# Mutating a minibinder against a PTS sugar transporter subunit IIA

The target is subunit IIA of a PTS sugar transporter from Lacrimispora sp., possibly a single domain of the full protein. In bacterial phosphotransferase systems, IIA subunits help relay the phosphoryl group that ends up on an incoming sugar.

Target sequence: MGVLSSSHIFFNNELKEKKDIIQFLAEQSVALGISGNAKEVYDGFMEREAMGPTGIGEGIAVPHTKTDSIGEVSVLIFKSEVPVTWESFDDGPVYMAIALLVPKENPDNIHLQILSTVTRKLVNEEFKKNLFQAGTADEIMELFKELNI

The starting design was a minibinder of 94 residues: MKKERLFKIAFNMMNIIAPDMYSDNPDMSKEEWKKFFQIVFELLEEISGKKTITDEEKDEYLKKLGKLAKKNRALYGIFKNLIDAVFDVLKENQ

The two are predicted to dock like this:
């Protein structure tokens, strides 16, 4: 099974602050069985956020964490139709967080490989357009189907 | 796609992963990291200035990257993906 499934994709227009979105994703990581400890996941995300922005630009942020409570590499996606408060290198609005959860024991730096693979796809303007136009989890799953992760 | 957009995305991703790279690769000194990023930025700028790139030229860039990454497979893979992305954009814009 890949790192992303339809149950990992959340369309939500009500959460507008980075910390609230990260809290939501941390809670979902436990509900999905990815992690045993939402607080550790939340703290791990926020520790990385404190080191600098994770907004890559053009509406997308890539928060990520390695924690002991994460059992397997997973991607969670939070998508909003309204801008959320999230530090971005282009100083623009953010609408989507592609969050990466990785076990602490990660000798091949798999999180960095996944981040770079996602970035390669985001360079493709058609892929990015389709990603932002997607309105269902199945549409996003279809777009991510070609990623080898 | 404009070269400016490609360069911005690559630059932003490099800044996003830099904190993880420092913590995950203690074998490289701070000075080695500075040289590594400087050369990678120079490679990206050089490639972004081209209209086309041959397979031979791509191989030469990958060889330079391999020497910079030494034996670090994750580091090599990350920046190979960036070079591949630039190559893909150049091919699509033909």

The site on the target combined a helical stretch, from His111 through Val123 to Lys128, with loops bearing Ile56, Glu58 and Phe89. Arg48, His64 and Lys66 lay along another part of it. The binder met this surface with its helices 1 and 4. All structures and binding effects described here were computed, and none was measured.

## Trial 1: Position 6

Asparagine in place of Leu6, on binder helix 1, was predicted to strengthen binding greatly. The leucine had simply rested against the target's Val123. Asparagine kept that contact and added hydrogen bonds to the Val123 backbone and to the target's Glu125 and Lys128. Next door, the binder's Arg5 gave up its salt bridge to Glu125 and its bonds to the backbone of Leu122 and Val123.

An amide can both donate and accept hydrogen bonds, which probably suited this border between hydrophobic and charged surface. The mutation was carried forward in the running best.

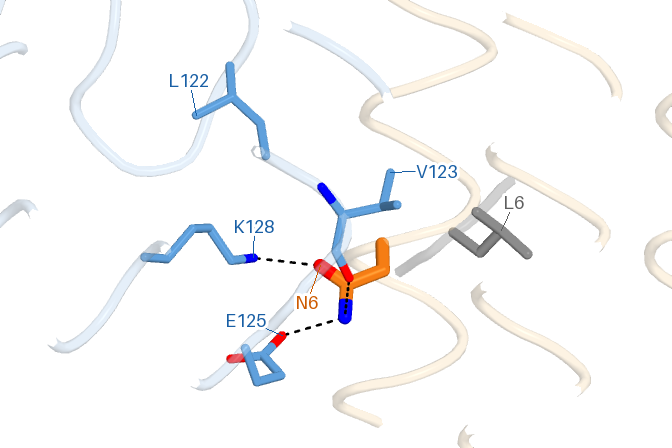
Asparagine (orange) in place of the binder's Leu6 (gray), with the target's Leu122, Val123, Glu125 and Lys128 in blue. Each close-up shows one of several predicted models, with close polar atoms joined by dashes; the text counts only contacts that most of the models share.

## Trial 2: Position 17

Threonine in place of Ile17, further along helix 1, brought a large predicted loss. Both side chains touched the target's Leu112, although a few contacts lapsed elsewhere, including a backbone hydrogen bond from the binder's Ile78 to the target's Ser116. Threonine is branched like isoleucine but smaller and more polar, so it may have covered the leucine less well. Ile17 stayed.

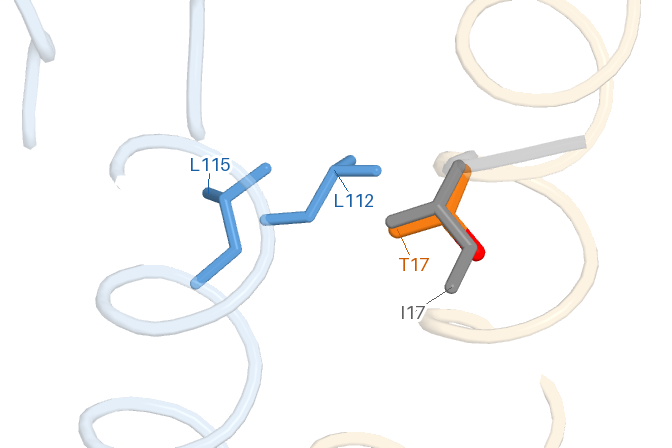
Threonine in place of the binder's Ile17, beside the target's Leu112 and Leu115.

## Trial 3: Position 85

On helix 4, phenylalanine in place of Ala85 was predicted to be very damaging. The alanine had sat against the target's Arg120 and Val123, whereas the ring met Thr119 instead. The binder's Asn6 lost its hydrogen bonds to Val123 and Glu125, and Arg5 recovered its original ones. Changes on the other helix suggested that the ring was too bulky for the binder to sit as before, and the alanine was retained.

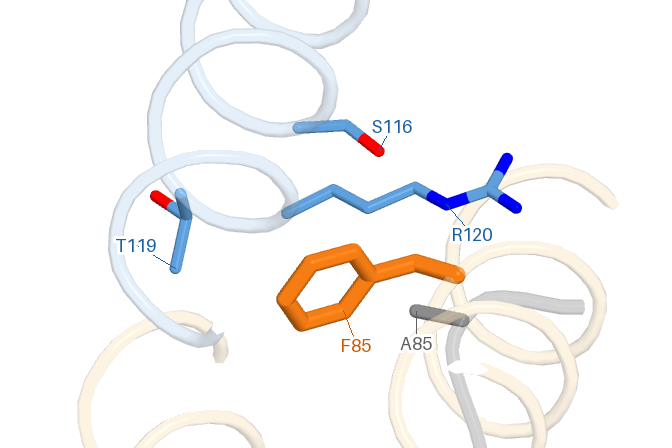
Phenylalanine in place of Ala85, with the old binder superimposed on the new pose, near the target's Ser116, Thr119 and Arg120.

## Trial 4: Position 89

Alanine in place of Val89, a turn further along helix 4, was expected to hurt considerably. Valine had nestled against the target's Val123, which the shorter alanine only grazed. The hydrogen bond between the binder's Glu92 and the target's Asn124 also disappeared. A poorer fit against Val123 was the likely cost, and the running best kept its valine.

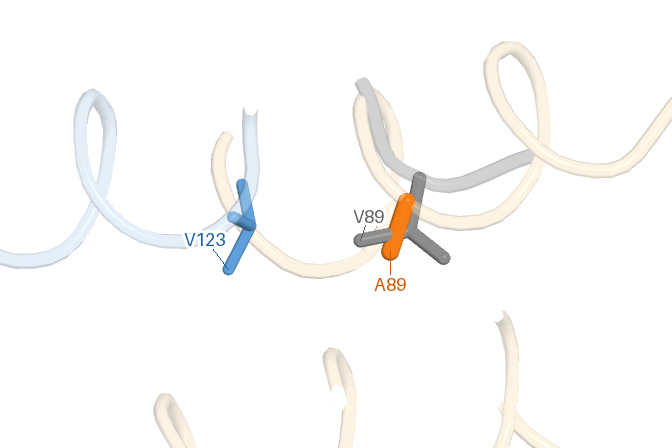
Alanine in place of the binder's Val89, opposite the target's Val123.

## Trial 5: Position 9

Serine in place of Ile9 was predicted to weaken binding. From helix 1, the isoleucine had reached the target's Ile56, Glu58, Leu122, Val123 and Lys128, bridging the loop and the helical stretch. Serine reached only Ile56. The binder's Arg5 also lost its salt bridge to Glu58, although Asn6 gained a hydrogen bond there. A small polar side chain apparently could not fill this largely hydrophobic space, and Ile9 remained.

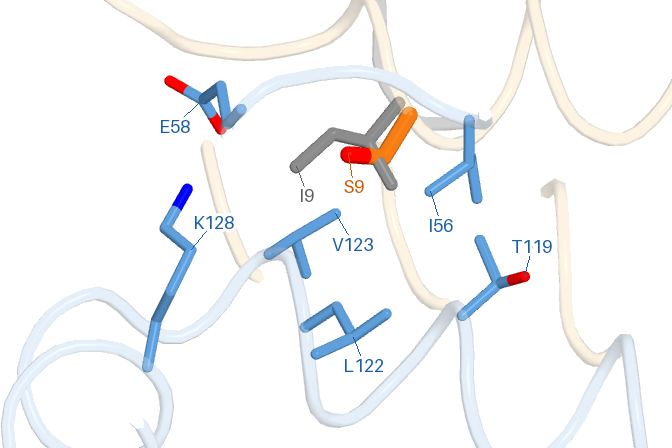
Serine in place of the binder's Ile9, among the target's Ile56, Glu58, Leu122, Val123 and Lys128.

## Trial 6: Position 89

Leucine in place of Val89 gave a large predicted loss. It still lay against the target's Val123, and the only contact to go was between the binder's Lys2 and the target's Glu125, which hardly explained so large an effect. Since both a smaller and a larger side chain had fared poorly, the position seemed to depend on valine's particular size and shape. Valine stayed.

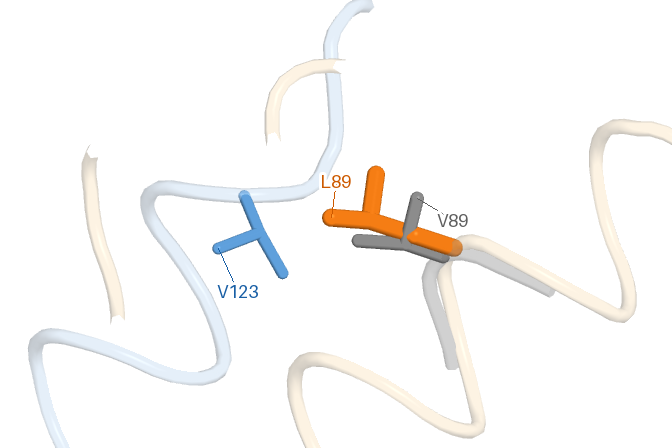
Leucine in place of the binder's Val89, next to the target's Val123.

## Trial 7: Position 92

Phenylalanine in place of Glu92, near the end of helix 4, was predicted to be tolerated, with no clear change. Glutamate had hydrogen-bonded to the target's Asn124, and the ring instead leaned on Asn124 and Val123. At this edge of the interface, the polar bond and the nonpolar contact may have been worth about the same. The mutation was not adopted.

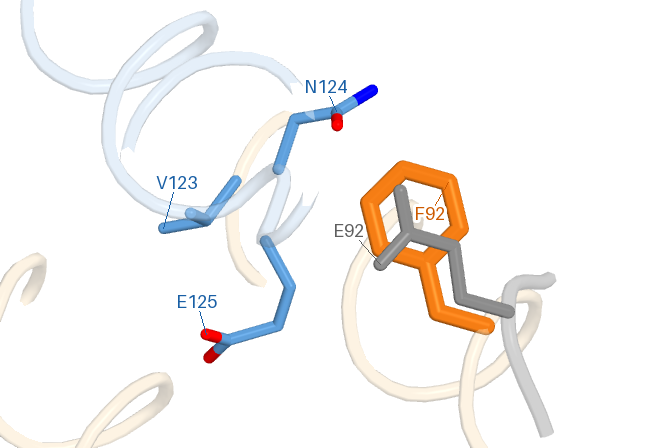
Phenylalanine in place of the binder's Glu92, near the target's Val123, Asn124 and Glu125.

## Trial 8: Position 12

Tryptophan in place of Asn12, on helix 1, was predicted to weaken binding severely. The asparagine had hydrogen-bonded to the backbone of the target's Ile56 while fitting against Ile56 and Phe89. The mutant complex could not be modelled reliably, so its contacts were unknown. Plausibly the large indole did not fit where a compact amide had paired with the loop. Asn12 was kept.

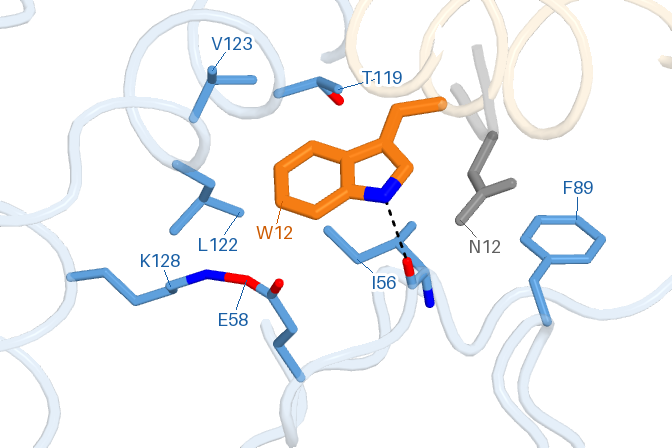
Tryptophan in place of the binder's Asn12, with target residues including Ile56, Glu58 and Phe89.

## Trial 9: Position 85

Aspartate in place of Ala85 was expected to hurt badly. It formed a salt bridge with the target's Arg120 but lost alanine's contact with Val123, and the backbone hydrogen bond from the binder's Ile78 to the target's Ser116 went too. Arg120 already had acidic partners in the binder's Asp84 and Asp88, so another may have added little. Together with the phenylalanine result, this suggested a tight spot best served by a small, neutral side chain. The running best was unchanged.

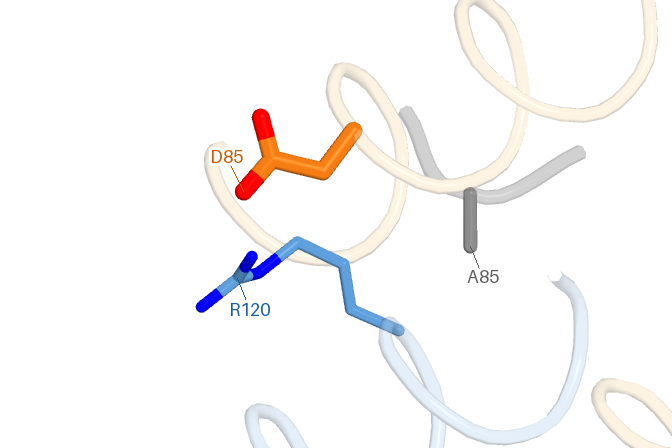
Aspartate in place of Ala85, with the old binder superimposed on the new pose, beside the target's Arg120.

## Trial 10: Position 81

A large predicted loss followed from glycine in place of Asn81. From helix 4, the asparagine had hydrogen-bonded to the target's Ser116 and Thr117 and lain against Ser116 and Arg120. Glycine made neither bond and scarcely reached the surface. Leaving those polar groups without their partner probably mattered, and glycine's flexibility may also have loosened the helix. Asn81 stayed.

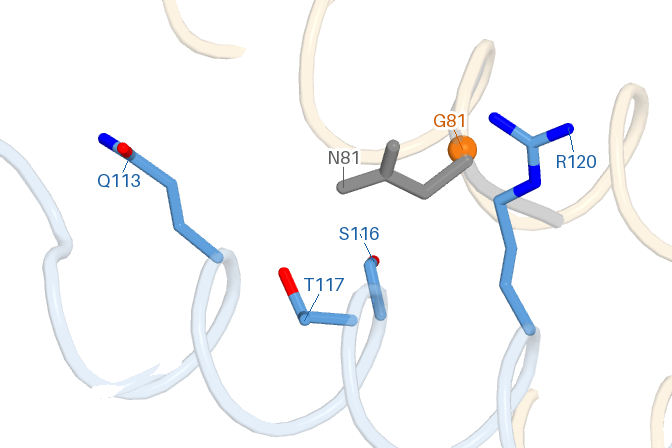
Glycine in place of the binder's Asn81, facing the target's Gln113, Ser116, Thr117 and Arg120.

## Trial 11: Position 78

Serine in place of Ile78, also on helix 4, was predicted to be highly damaging. Isoleucine had covered the target's Leu112 and Gln113, with its backbone hydrogen-bonded to Ser116. Serine retained only the Leu112 contact. Far across the interface, the binder's Asn6 lost its bonds to the target's Glu125 and Lys128, hinting that the isoleucine's hydrophobic bulk helped seat the whole binder. The mutation was discarded.

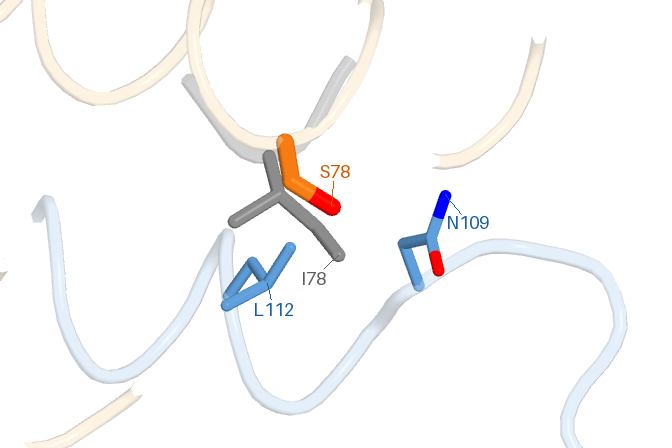
Serine in place of Ile78, with the old binder superimposed on the new pose, near the target's Asn109 and Leu112.

## Trial 12: Position 77

Alanine in place of Gly77 was predicted to leave binding about the same. This helix 4 glycine had only brushed the target's Ser116, and alanine came just as lightly against Ser116 and Gln113. Elsewhere, the binder's Glu92 lost its bond to the target's Asn124. There seemed to be room for a methyl group but little for it to grip, so the running best kept glycine.

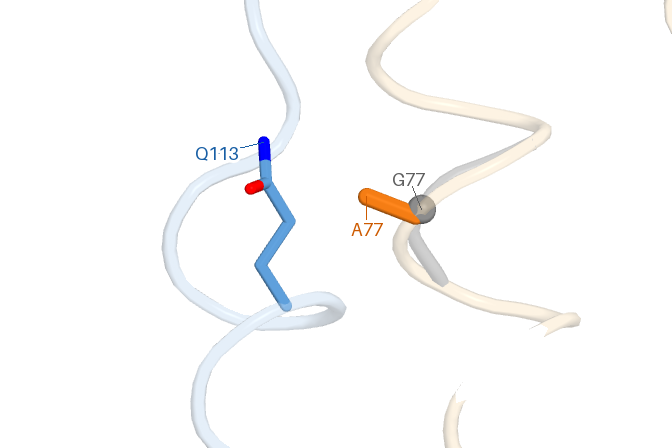
Alanine in place of the binder's Gly77, near the target's Gln113.

## Trial 13: Position 16

Arginine in place of Ile16, on helix 1, was predicted to weaken binding sharply. The isoleucine had fitted among the target's Thr54, Ile56, Val62 and Phe89. Arginine preserved the backbone hydrogen bond to the target's Arg48 and the contacts with Ile56 and Phe89. It also bonded to the backbone of Pro53 and Gly55, but lost Thr54 and Val62. The new bonds apparently could not repay putting a long, charged side chain into a mostly hydrophobic pocket. Ile16 was retained.

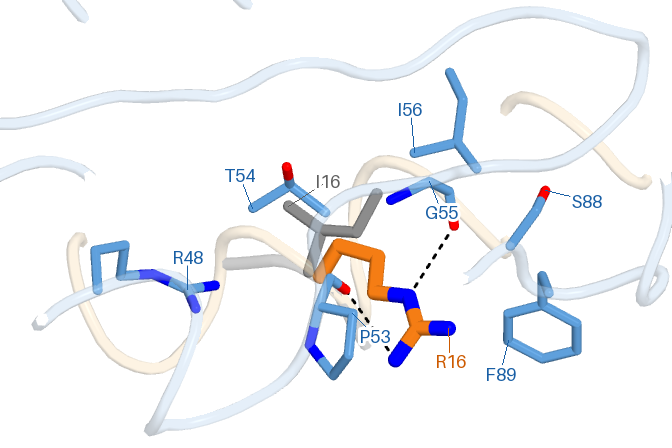
Arginine in place of the binder's Ile16, with the target's Arg48, Pro53, Thr54, Gly55, Ile56 and Phe89.

## Trial 14: Position 24

Glutamate in place of Asp24, on helix 1, was predicted to be tolerated without a clear gain or loss. Both acids formed a salt bridge with the target's Lys66, and the longer glutamate also lay against it. The flexible lysine could presumably accommodate either length. Aspartate remained in the running best.

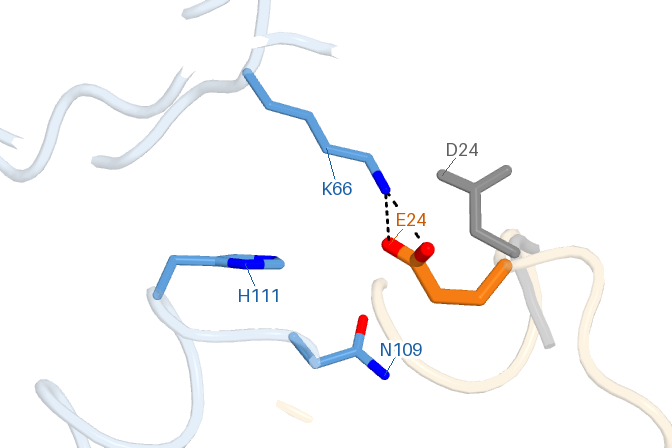
Glutamate in place of the binder's Asp24, near the target's Lys66, Asn109 and His111.

## Trial 15: Position 9

Glutamate in place of Ile9 produced a large predicted loss. It kept the contact with the target's Ile56 and formed a salt bridge to Lys128, but lost Leu122 and Val123 and brought its charge close to Glu58. As with serine, the binder's Arg5 no longer paired with Glu58. Both mutations sacrificed hydrophobic contact, and repulsion between the acids may explain why this one fared worse. Isoleucine stayed.

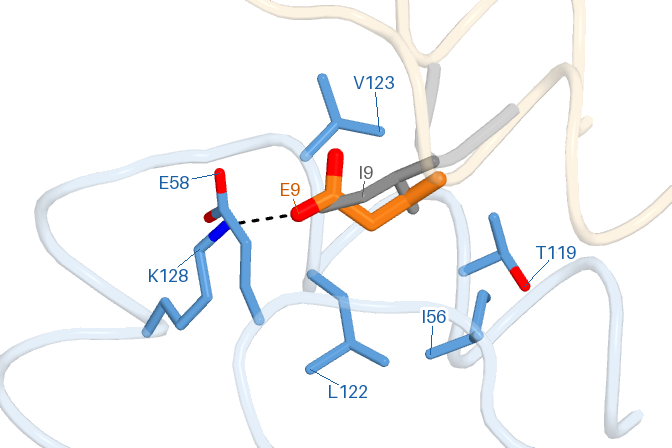
Glutamate in place of the binder's Ile9, among the target's Ile56, Glu58, Leu122, Val123 and Lys128.

## Trial 16: Position 10

Valine in place of Ala10, on helix 1, was predicted to be advantageous. Alanine had made only glancing contact with the target's Thr119, and valine extended that light touch to Val123. So small a change in contacts did not fully explain the gain, though the extra methyl groups may have filled a gap beside the hydrophobic surface. Val10 joined Asn6 in the running best.

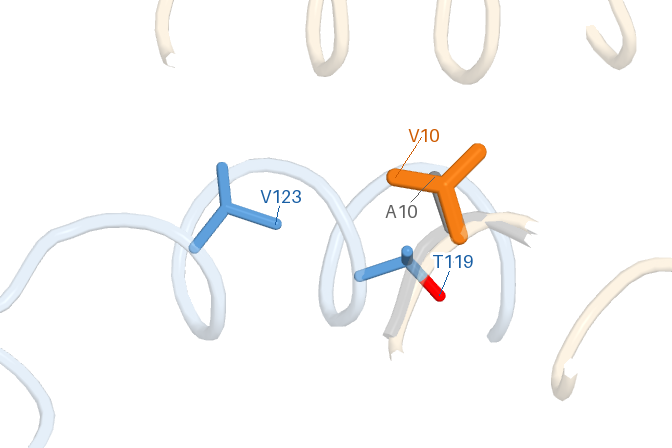
Valine in place of the binder's Ala10, facing the target's Thr119 and Val123.

## Trial 17: Position 13

Glutamine in place of Met13 was expected to hurt substantially. From helix 1, methionine had lain among the target's Ile56, Leu115 and Thr119. Glutamine kept Ile56 and Thr119, even hydrogen-bonding to the threonine, but lost Leu115. The side chains are similar in length, so the likely problem was burying an amide in nonpolar surroundings. Met13 was kept.

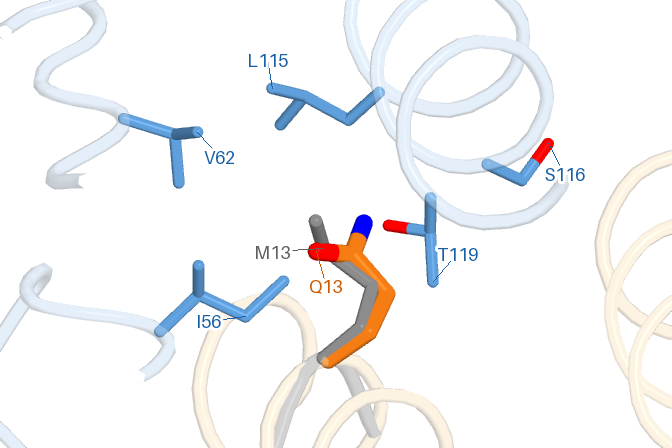
Glutamine in place of the binder's Met13, with the target's Ile56, Val62, Leu115 and Thr119.

## Trial 18: Position 10

Isoleucine in place of Val10 made no appreciable predicted difference. It pressed more firmly than valine on the target's Val123, while the binder's Ala85 lost its own contact with that residue. One contact may simply have replaced the other, and the running best kept valine.

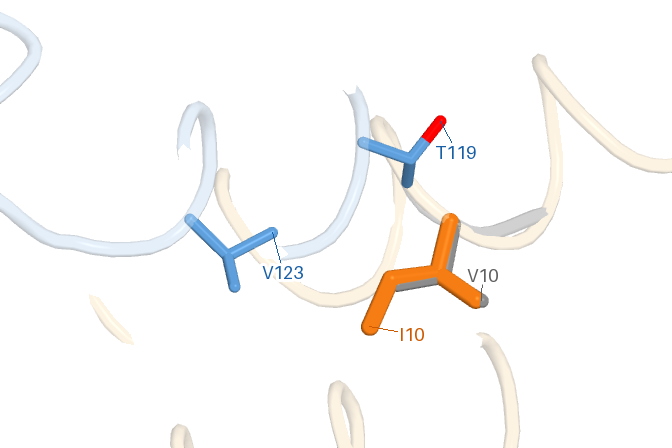
Isoleucine in place of the binder's Val10, beside the target's Thr119 and Val123.

## The final design

The best design overall carried asparagine in place of Leu6 and valine in place of Ala10. It was predicted to bind far more strongly than the starting design, and its interface was modelled with confidence.

Final sequence: MKKERNFKIVFNMMNIIAPDMYSDNPDMSKEEWKKFFQIVFELLEEISGKKTITDEEKDEYLKKLGKLAKKNRALYGIFKNLIDAVFDVLKENQ

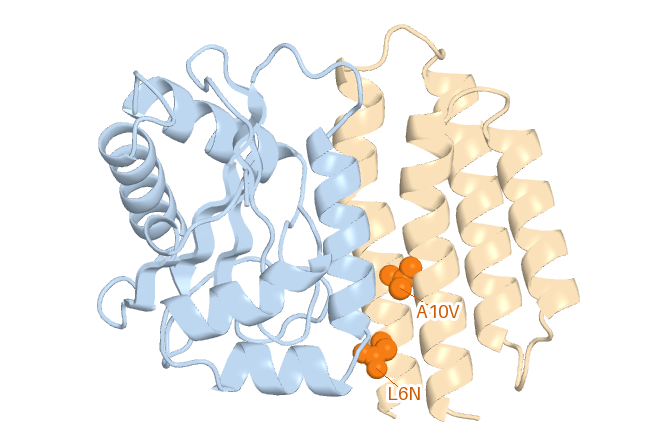
The final complex, with the target in pale blue, the binder in pale orange and the mutated side chains Asn6 and Val10 as orange spheres.

## What this target wants from a binder

The predictions favored a hydrophobic ridge on binder helix 1. Ile9, Met13 and Ile16 covered the target surface around Ile56, Val62, Phe89, Leu115 and Leu122, while the binder's Ile17, joined by Ile78 from helix 4, covered Leu112. Every polar or charged replacement tried at these positions was a predicted loss, even when it made a new hydrogen bond or salt bridge.

Around the target's Val123, size appeared to matter. The predictions favored valine or isoleucine at binder position 10, alanine over phenylalanine or aspartate at 85, and valine over alanine or leucine at 89.

Compact amides were favored where the target offered hydrogen-bonding partners: Asn6 for the Val123 backbone, Glu125 and Lys128, Asn12 for the Ile56 backbone, and Asn81 for Ser116 and Thr117. Either acid served at position 24 opposite the target's Lys66, and positions 77 and 92 tolerated the mutations tried. The final model also paired the binder's Arg5 with Glu58, Asp20 with Arg48, and Asp84 and Asp88 with Arg120, though none of those positions was tested.

Overall, the predictions argued against aromatic bulk at positions 12 and 85, against stripping the side chain from 81, and against trading hydrophobic contact in the core for a polar bond.